# Mutations in a minibinder against a transposase family protein

Target, a transposase family protein from Pseudomonadota: MTAKVFEAALGIGAPWSVGAVEFDEATEVLTVPVDFKPGTRFKVSGQEELHPVHDTVVKTYRHLNFFQHECYLKVRTPRVKLGDGSVRLVEPDFAGRLSGFTLLFEALVLMLSQQMPFAAVARIVGESAYRCMQVCNR

Starting minibinder: MSVRAYFRKLRELARIAGAASSSRSPEEAEVRFAQAYSNLNEYYLELDISGEMDEDDEEEAKRAFKKIIKSLLS

In silico complex, binder last:
Amino acid sequence: MTAKVFEAALGIGAPWSVGAVEFDEATEVLTVPVDFKPGTRFKVSGQEELHPVHDTVVKTYRHLNFFQHECYLKVRTPRVKLGDGSVRLVEPDFAGRLSGFTLLFEALVLMLSQQMPFAAVARIVGESAYRCMQVCNR
Amino acid sequence: MSVRAYFRKLRELARIAGAASSSRSPEEAEVRFAQAYSNLNEYYLELDISGEMDEDDEEEAKRAFKKIIKSLLS
């Protein structure tokens, strides 16, 4: 039940699924583990061929706050080995343009930046003004 | 939306979360929660931007959120 509710609320769908969501009482931060179904094959951007998972790395993305609480996605992110032997990371659909941000988080920063200085944006979203500025310079 | 209206809706979200954890129709409960959550999260942001939430309001909201999370994690 809990994982499905967070999947629906966060817009996470196949091949991705939510694991055991964690709320840290000391930091008051929500952490949402995201994984993929075993046996899933992935393609890299610009290609149609599907590849089996070579290995995984955990990548953490700042997502939209859950009310006043910071929310991070911890994504077990697959890498695939291509025919030329190179190993490529498969970015999830929700990954933002900057490292460590989701697309929705970046969209919020962009929207707020149209109405207020970066320092105010940073206060509201709980992120550095420099990082917020980088989102807008893309 | 006012702070009072926000808390009324936040209590409703907590009720939805409690019902979802014991629901016989988990798919329907998931949709109800997602819809209520999305709308209310935007209202919180608006109140925070406008400065209408005082320190006591923020603490009350944190308590309500913890109840929602505990219901979802149970």
């Amino acid at each position: 039940m809990t994982a499905k509710v967070f999947e629906a609320a966060l817009g996470i769908g196949a091949p991705w699924s939510v694991g055991a969501v964690e709320f840290d009482e000391a930091t008051e931060v929500l952490t949402v583990p995201v994984d993929f179904k075993p046996g899933t094959r992935f393609k890299v951007s610009g290609q149609e061929e599907l590849h089996p998972v070579h290995d995984t790395v955990v990548k953490t993305y700042r997502h939209l706050n859950f009310f006043q609480h910071e929310c991070y996605l911890k994504v077990r992110t697959p890498r695939v080995k291509l025919g030329d032997g190179s190993v490529r990371l498969v970015e999830p659909d929700f990954a933002g343009r900057l490292s460590g941000f989701t697309l929705l988080f970046e969209a919020l920063v962009l929207m707020l930046s149209q109405q207020m200085p970066f320092a105010a944006v940073a206060r509201i979203v709980g992120e550095s003004a420099y990082r917020c500025m980088q989102v807008c310079n893309r | 939306m006012s702070v009072r209206a926000y808390f009324r809706k936040l209590r409703e979200l907590a009720r939805i979360a409690g019902a979802a954890s014991s629901s016989r129709s988990p798919e329907e409960a998931e949709v109800r929660f997602a819809q209520a959550y999305s709308n209310l999260n935007e209202y919180y942001l608006e109140l925070d931007i406008s400065g209408e939430m005082d320190e006591d309001d923020e603490e009350e909201a944190k308590r309500a959120f913890k109840k929602i999370i505990k219901s979802l994690l149970s």

All structures and binding outcomes described here were computed rather than measured.

## L40→F, E58→Q and L72→I

Each mutant was compared with the best design so far, the reference. Initially this was the starting binder, which had no reliably placed contacts. With L40→F in helix 2 and E58→Q and L72→I in helix 3, the mutant scored below it. Its placement was also uncertain, leaving the result unexplained.

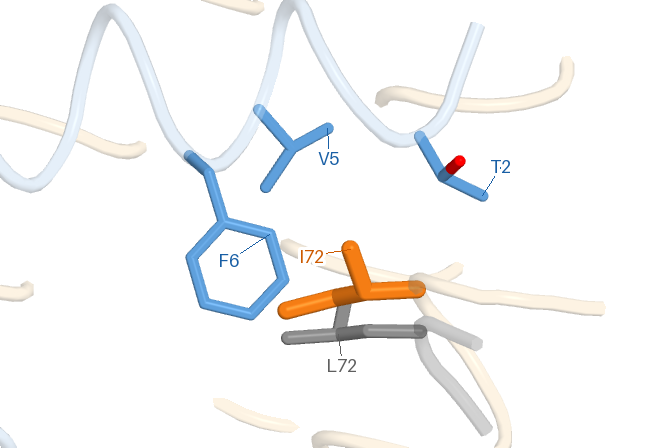
Binder L72→I near target T2, V5 and F6, with the old side chain gray, the new one orange and target residues blue. In every panel, a dashed line is a polar contact in that particular model; some don't hold up in repeat predictions, and the text doesn't count them.

## F65→L

Binder F65, in helix 3, likewise had no assignable contacts. The leucine mutant was predicted to bind far more tightly and became the reference. A defined complex emerged, with L65 against target loop residues F67, Q68 and H69. The smaller side chain probably fitted where a ring could not.

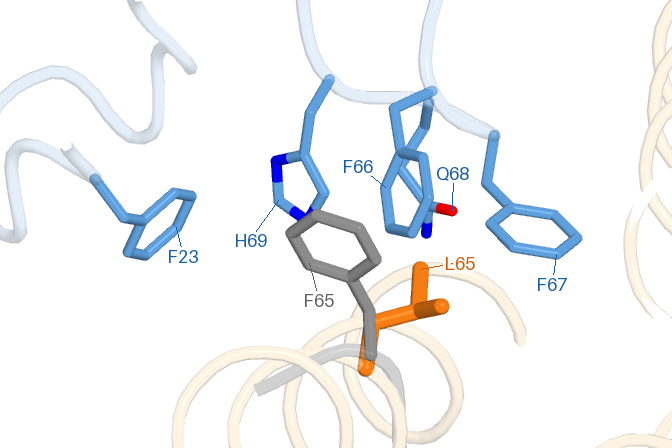
Binder F65→L near target F67, Q68 and H69.

## E30→Y

Binder E30, in helix 2, lay against target K4 and V5. Tyrosine lowered predicted affinity sharply and left no dependable binding mode. Glutamate may have suited the nearby lysine's charge, although no salt bridge was modelled.

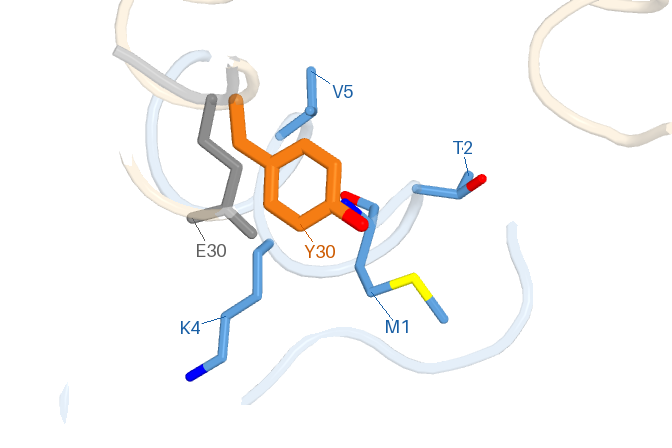
Binder E30→Y, overlaid on the reference's pose, near target K4 and V5.

## A34→N and L45→M

In binder helix 2, A34 contacted target A8, while L45 grazed target L108 and I124. The mutant was far inferior by the score and could not be placed reliably. A polar amide may have suited A8's methyl group poorly, but neither mutation was tested alone.

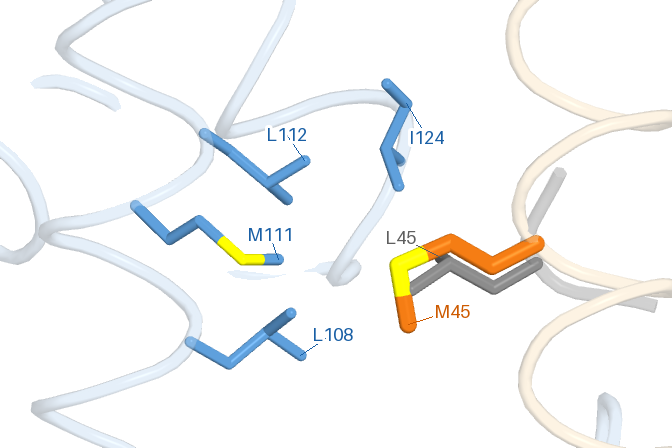
Binder L45→M near target L108 and I124.

## E58→V

Binder E58 hydrogen-bonded to target Q68 through both backbone and side chain. Valine gave much weaker predicted binding. Only the backbone bond survived, while binder Y6 left target F67 and binder N41 lost its bond to target N65. The cost may have reflected this wider loosening.

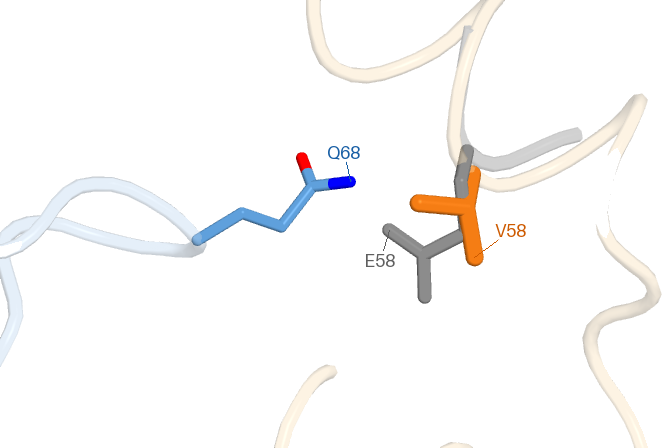
Binder E58→V near target Q68.

## Y37→H and K62→R

Binder Y37 rested on target A9, F66 and F67; binder K62 formed a salt bridge with target E28 and touched Q68. The mutant scored above the reference and replaced it. R62 kept the bridge, and H37 retained the packing while adding a hydrogen bond to target F67's backbone. That bond plausibly helped, though the mutations were not separated and other packing shifted too.

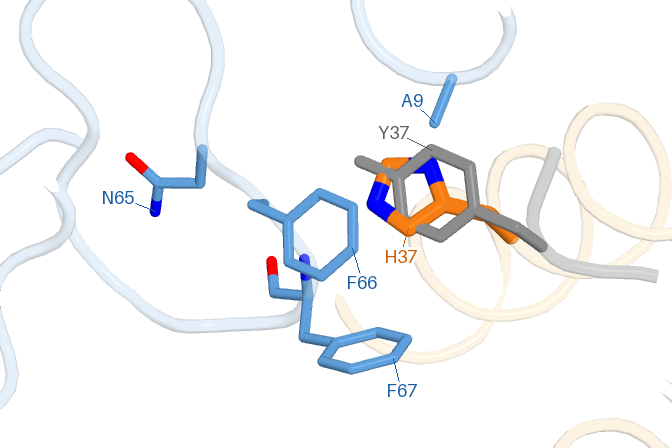
Binder Y37→H near target A9, F66 and F67.

## I69→F

Binder I69, in helix 3, nestled among target F23, L30, F66, F67 and H69. Predicted affinity was much lower with phenylalanine. The ring reached target F6 but lost H69, and binder L40 and K66 lost contact with target F67 and F23, respectively. Its bulk probably displaced neighboring side chains.

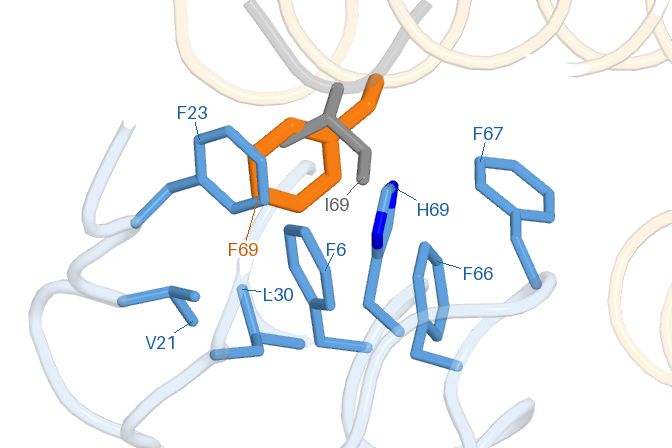
Binder I69→F among target F6, F23, L30, F66, F67 and H69.

## R24→E, E30→Y and K66→A

Binder loop residue R24 had no stable partner, E30 touched target K4 and V5, and K66 lay on target F23 and salt-bridged E28. This mutant was predicted to bind more weakly. E24 stayed free, Y30 kept its predecessor's contacts, and A66 retained only F23. Losing the bridge, along with hydrogen bonds from binder N41 and E58, may have contributed.

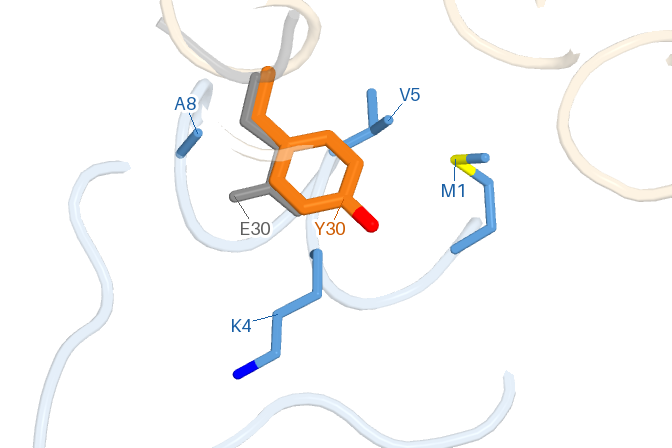
Binder E30→Y near target K4 and V5.

## A34→V, H37→L and R62→Y

Binder A34 touched target A8, H37 bonded to target F67's backbone and contacted A9, F66 and F67, and R62 paired with target E28. The triple mutant scored far below the reference, and its position was unresolved. Leucine could not supply histidine's hydrogen bond, nor tyrosine arginine's charge, so either loss could have mattered.

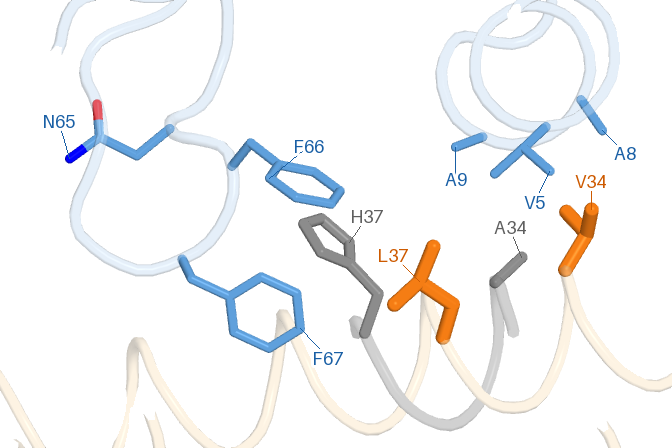
Binder H37→L and A34→V near target A8, A9, F66 and F67.

## F33→Y

Binder F33, in helix 2, sat against target V5, A9, F66 and F67. Adding a hydroxyl made the design far inferior by the score. Y33 kept only V5, and binder H37 and E58 lost their hydrogen bonds. This nonpolar patch apparently could not accommodate a polar tip.

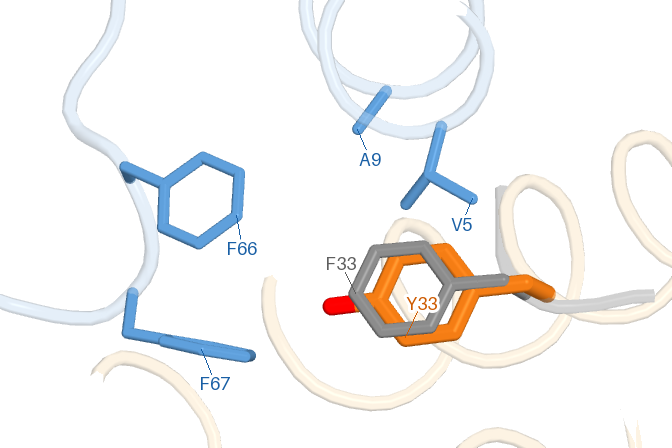
Binder F33→Y near target V5, A9, F66 and F67.

## N41→A and E58→D

Binder N41 bonded to target N65's backbone and contacted F67, while binder E58 bonded to target Q68. Predicted affinity fell steeply. D58 preserved its bond, whereas A41 merely brushed F67, making loss of the amide the likelier, though unproven, cause.

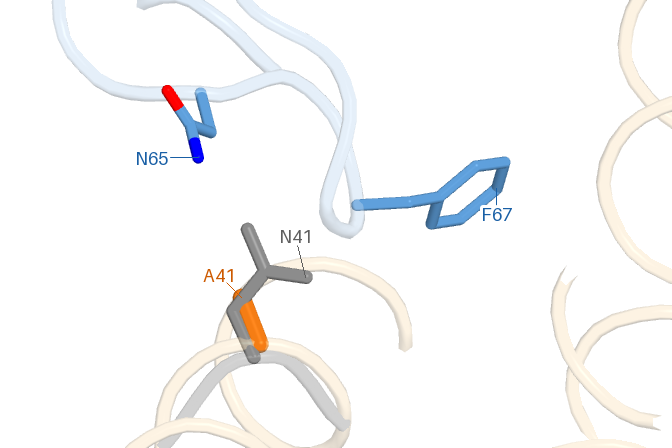
Binder N41→A near target N65 and F67.

## E30→F and A61→L

Binder E30 contacted target K4 and V5, and A61 in helix 3 lightly touched target Q68. The mutant was predicted to bind much more weakly, with no trustworthy placement. Lost charge or added bulk could have been responsible.

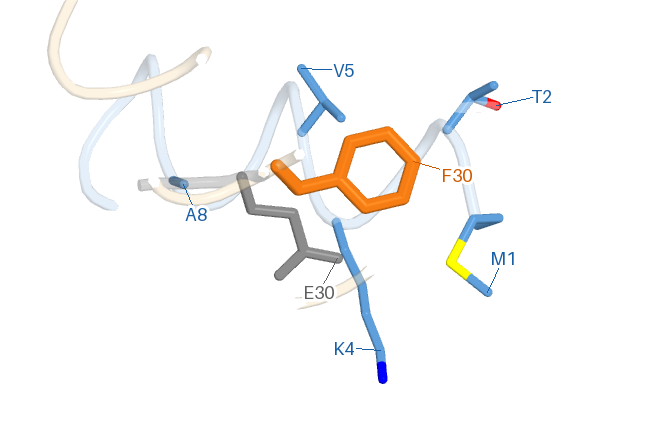
Binder E30→F near target K4 and V5.

## E58→D, K66→M and L73→I

In binder helix 3, E58 bonded to target Q68, K66 engaged target F23 and E28, and L73 covered target F6 and V21. The mutant scored level with the reference, which was retained. I73 kept both contacts, M66 kept F23, and D58 had no lasting partner. The Q68 bond and this E28 bridge thus seemed dispensable in this combination.

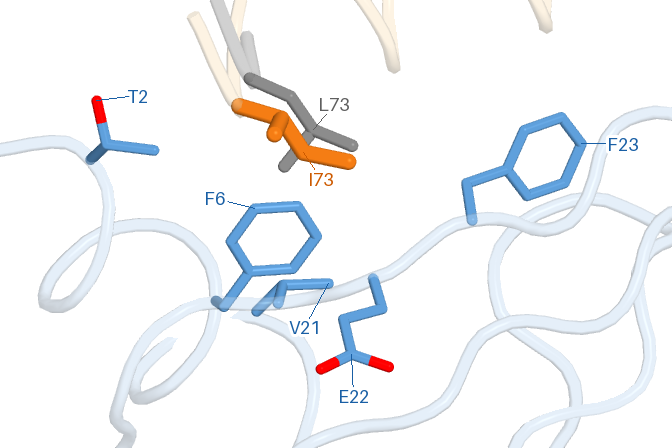
Binder L73→I near target F6 and V21.

## G18→E, R24→E and L65→T

Binder G18, in helix 1, and R24 made no persistent contacts; L65 lay against target F67 and Q68. The mutant was superior by the score and became the reference. T65 still touched F67 and hydrogen-bonded to target H69, while binder L10 and L72 gained packing on target F67 and V5, respectively. Threonine's methyl and hydroxyl plausibly suited this mixed surface, although the glutamates, neither in steady contact, may have helped indirectly.

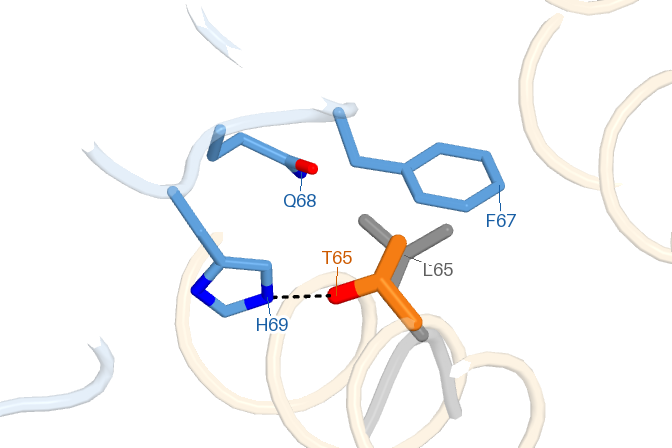
Binder L65→T near target F67, Q68 and H69.

## R62→Y and T65→H

Binder R62 salt-bridged target E28, and T65 touched target F67 and bonded to H69. The mutant scored well below the reference. Y62 contacted target E28, Q68 and H69 and bonded to Q68's backbone, while H65 lay on F67 and Q68. These gains apparently could not offset losing the bridge, the H69 bond, and the links from binder Y6 to target Q68 and binder D48 to target R123.

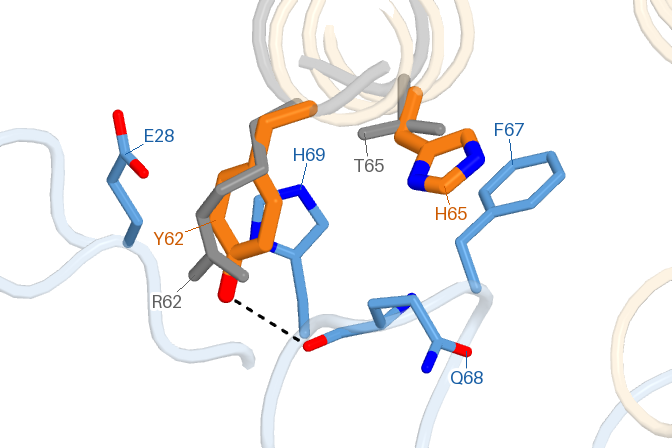
Binder R62→Y and T65→H near target E28, F67, Q68 and H69.

## K70→R

Binder K70, in helix 3, lay against target E25 and formed a salt bridge with it. Arginine left predicted affinity essentially unchanged and was not adopted. The bridge persisted despite some lost packing, suggesting that either positive side chain sufficed.

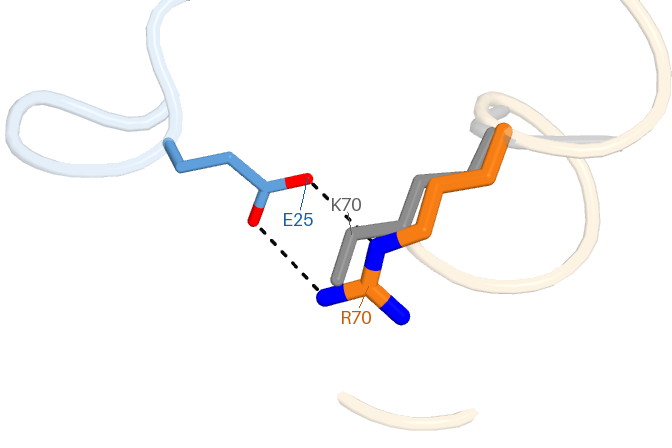
Binder K70→R near target E25.

## I69→W and L73→K

Binder I69 contacted target F23, L30, F66, F67 and H69, and binder L73 covered target F6 and V21. The mutant was inferior by the score. W69 reached F6 and V21 but abandoned F66, F67 and H69, while K73 only skimmed target T2 and V21. An oversized ring and a charge both probably fitted this hydrophobic surface poorly.

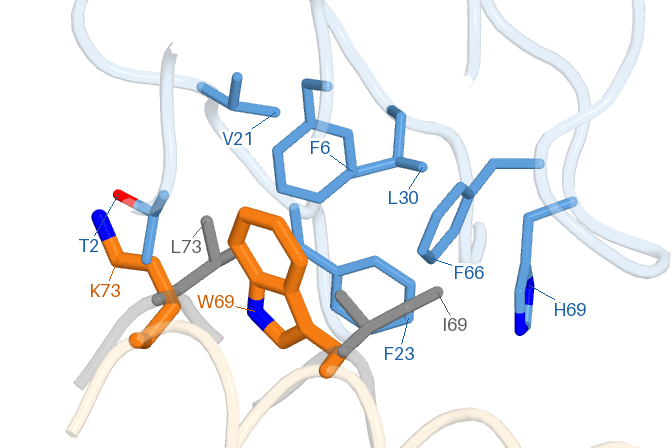
Binder I69→W and L73→K near target F6, V21, F23 and L30.

## L72→A

Binder L72 touched target V5, F6 and F66, and its backbone bonded to target T2. Alanine weakened predicted binding. The backbone bond and F6 contact remained, but a methyl evidently could not reach V5 or F66, probably leaving a hydrophobic gap.

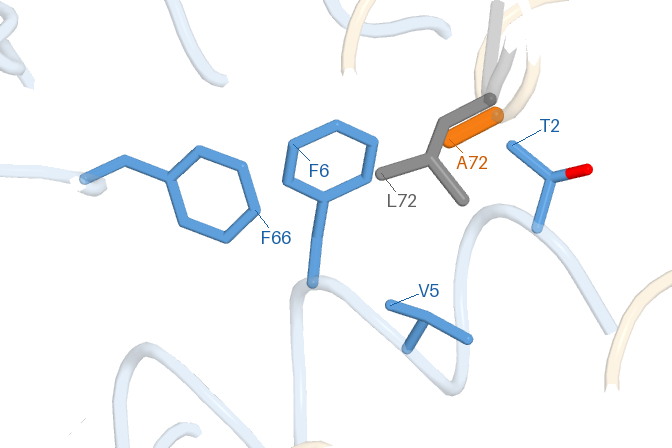
Binder L72→A near target T2, V5, F6 and F66.

## E30→Y, D48→Y and A61→D

Binder E30 touched target K4 and V5, D48 in helix 2 salt-bridged target R123, and A61 grazed target Q68. The mutant scored about the same as the reference and was not kept. Y30 added a bond to target M1's backbone, Y48 met target I124, and D61 bonded to Q68. These gains may have balanced losing the bridge, binder N41's hydrogen bond and some packing on target F67.

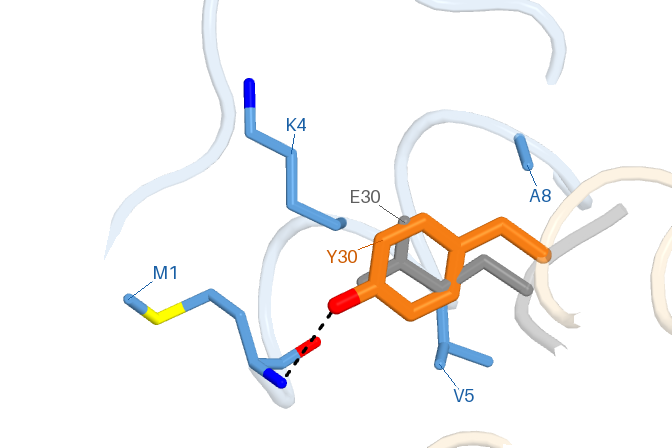
Binder E30→Y near target M1, K4 and V5.

## Final design and the target's preferences

The best design carried G18→E, R24→E, Y37→H, K62→R and F65→T. It scored far above the start and had a confidently modelled interface.

Final sequence: MSVRAYFRKLRELARIAEAASSSESPEEAEVRFAQAHSNLNEYYLELDISGEMDEDDEEEARRATKKIIKSLLS

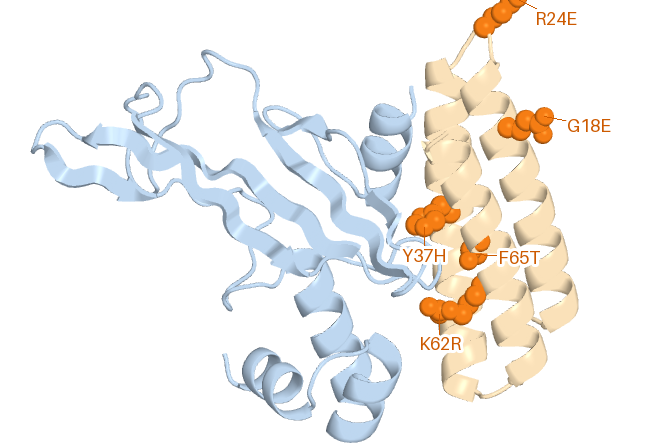
The final complex, with the target pale blue, the binder pale orange and side chains differing from the start as orange spheres.

The predictions favored a closely fitted hydrophobic core on target V5, F6, V21, F23, L30, F66 and F67, supplied by phenylalanine at binder position 33, isoleucine at 69, leucine at 72, and leucine or isoleucine at 73. Around the target's N65–H69 loop, they favored hydrogen bonds from binder H37, N41 and T65. Positive side chains at binder 62 and 70 matched target E28 and E25, whereas the salt bridges from binder 48 and 66 appeared replaceable in some combinations.

The predictions disfavored rings at binder 65 and 69, a hydroxyl on the ring at 33, alanine at 72 and valine at 58. Glutamate was the safer choice at 30, where tyrosine's effect depended on context, and alanine at 34, although its replacements were tested only alongside other mutations.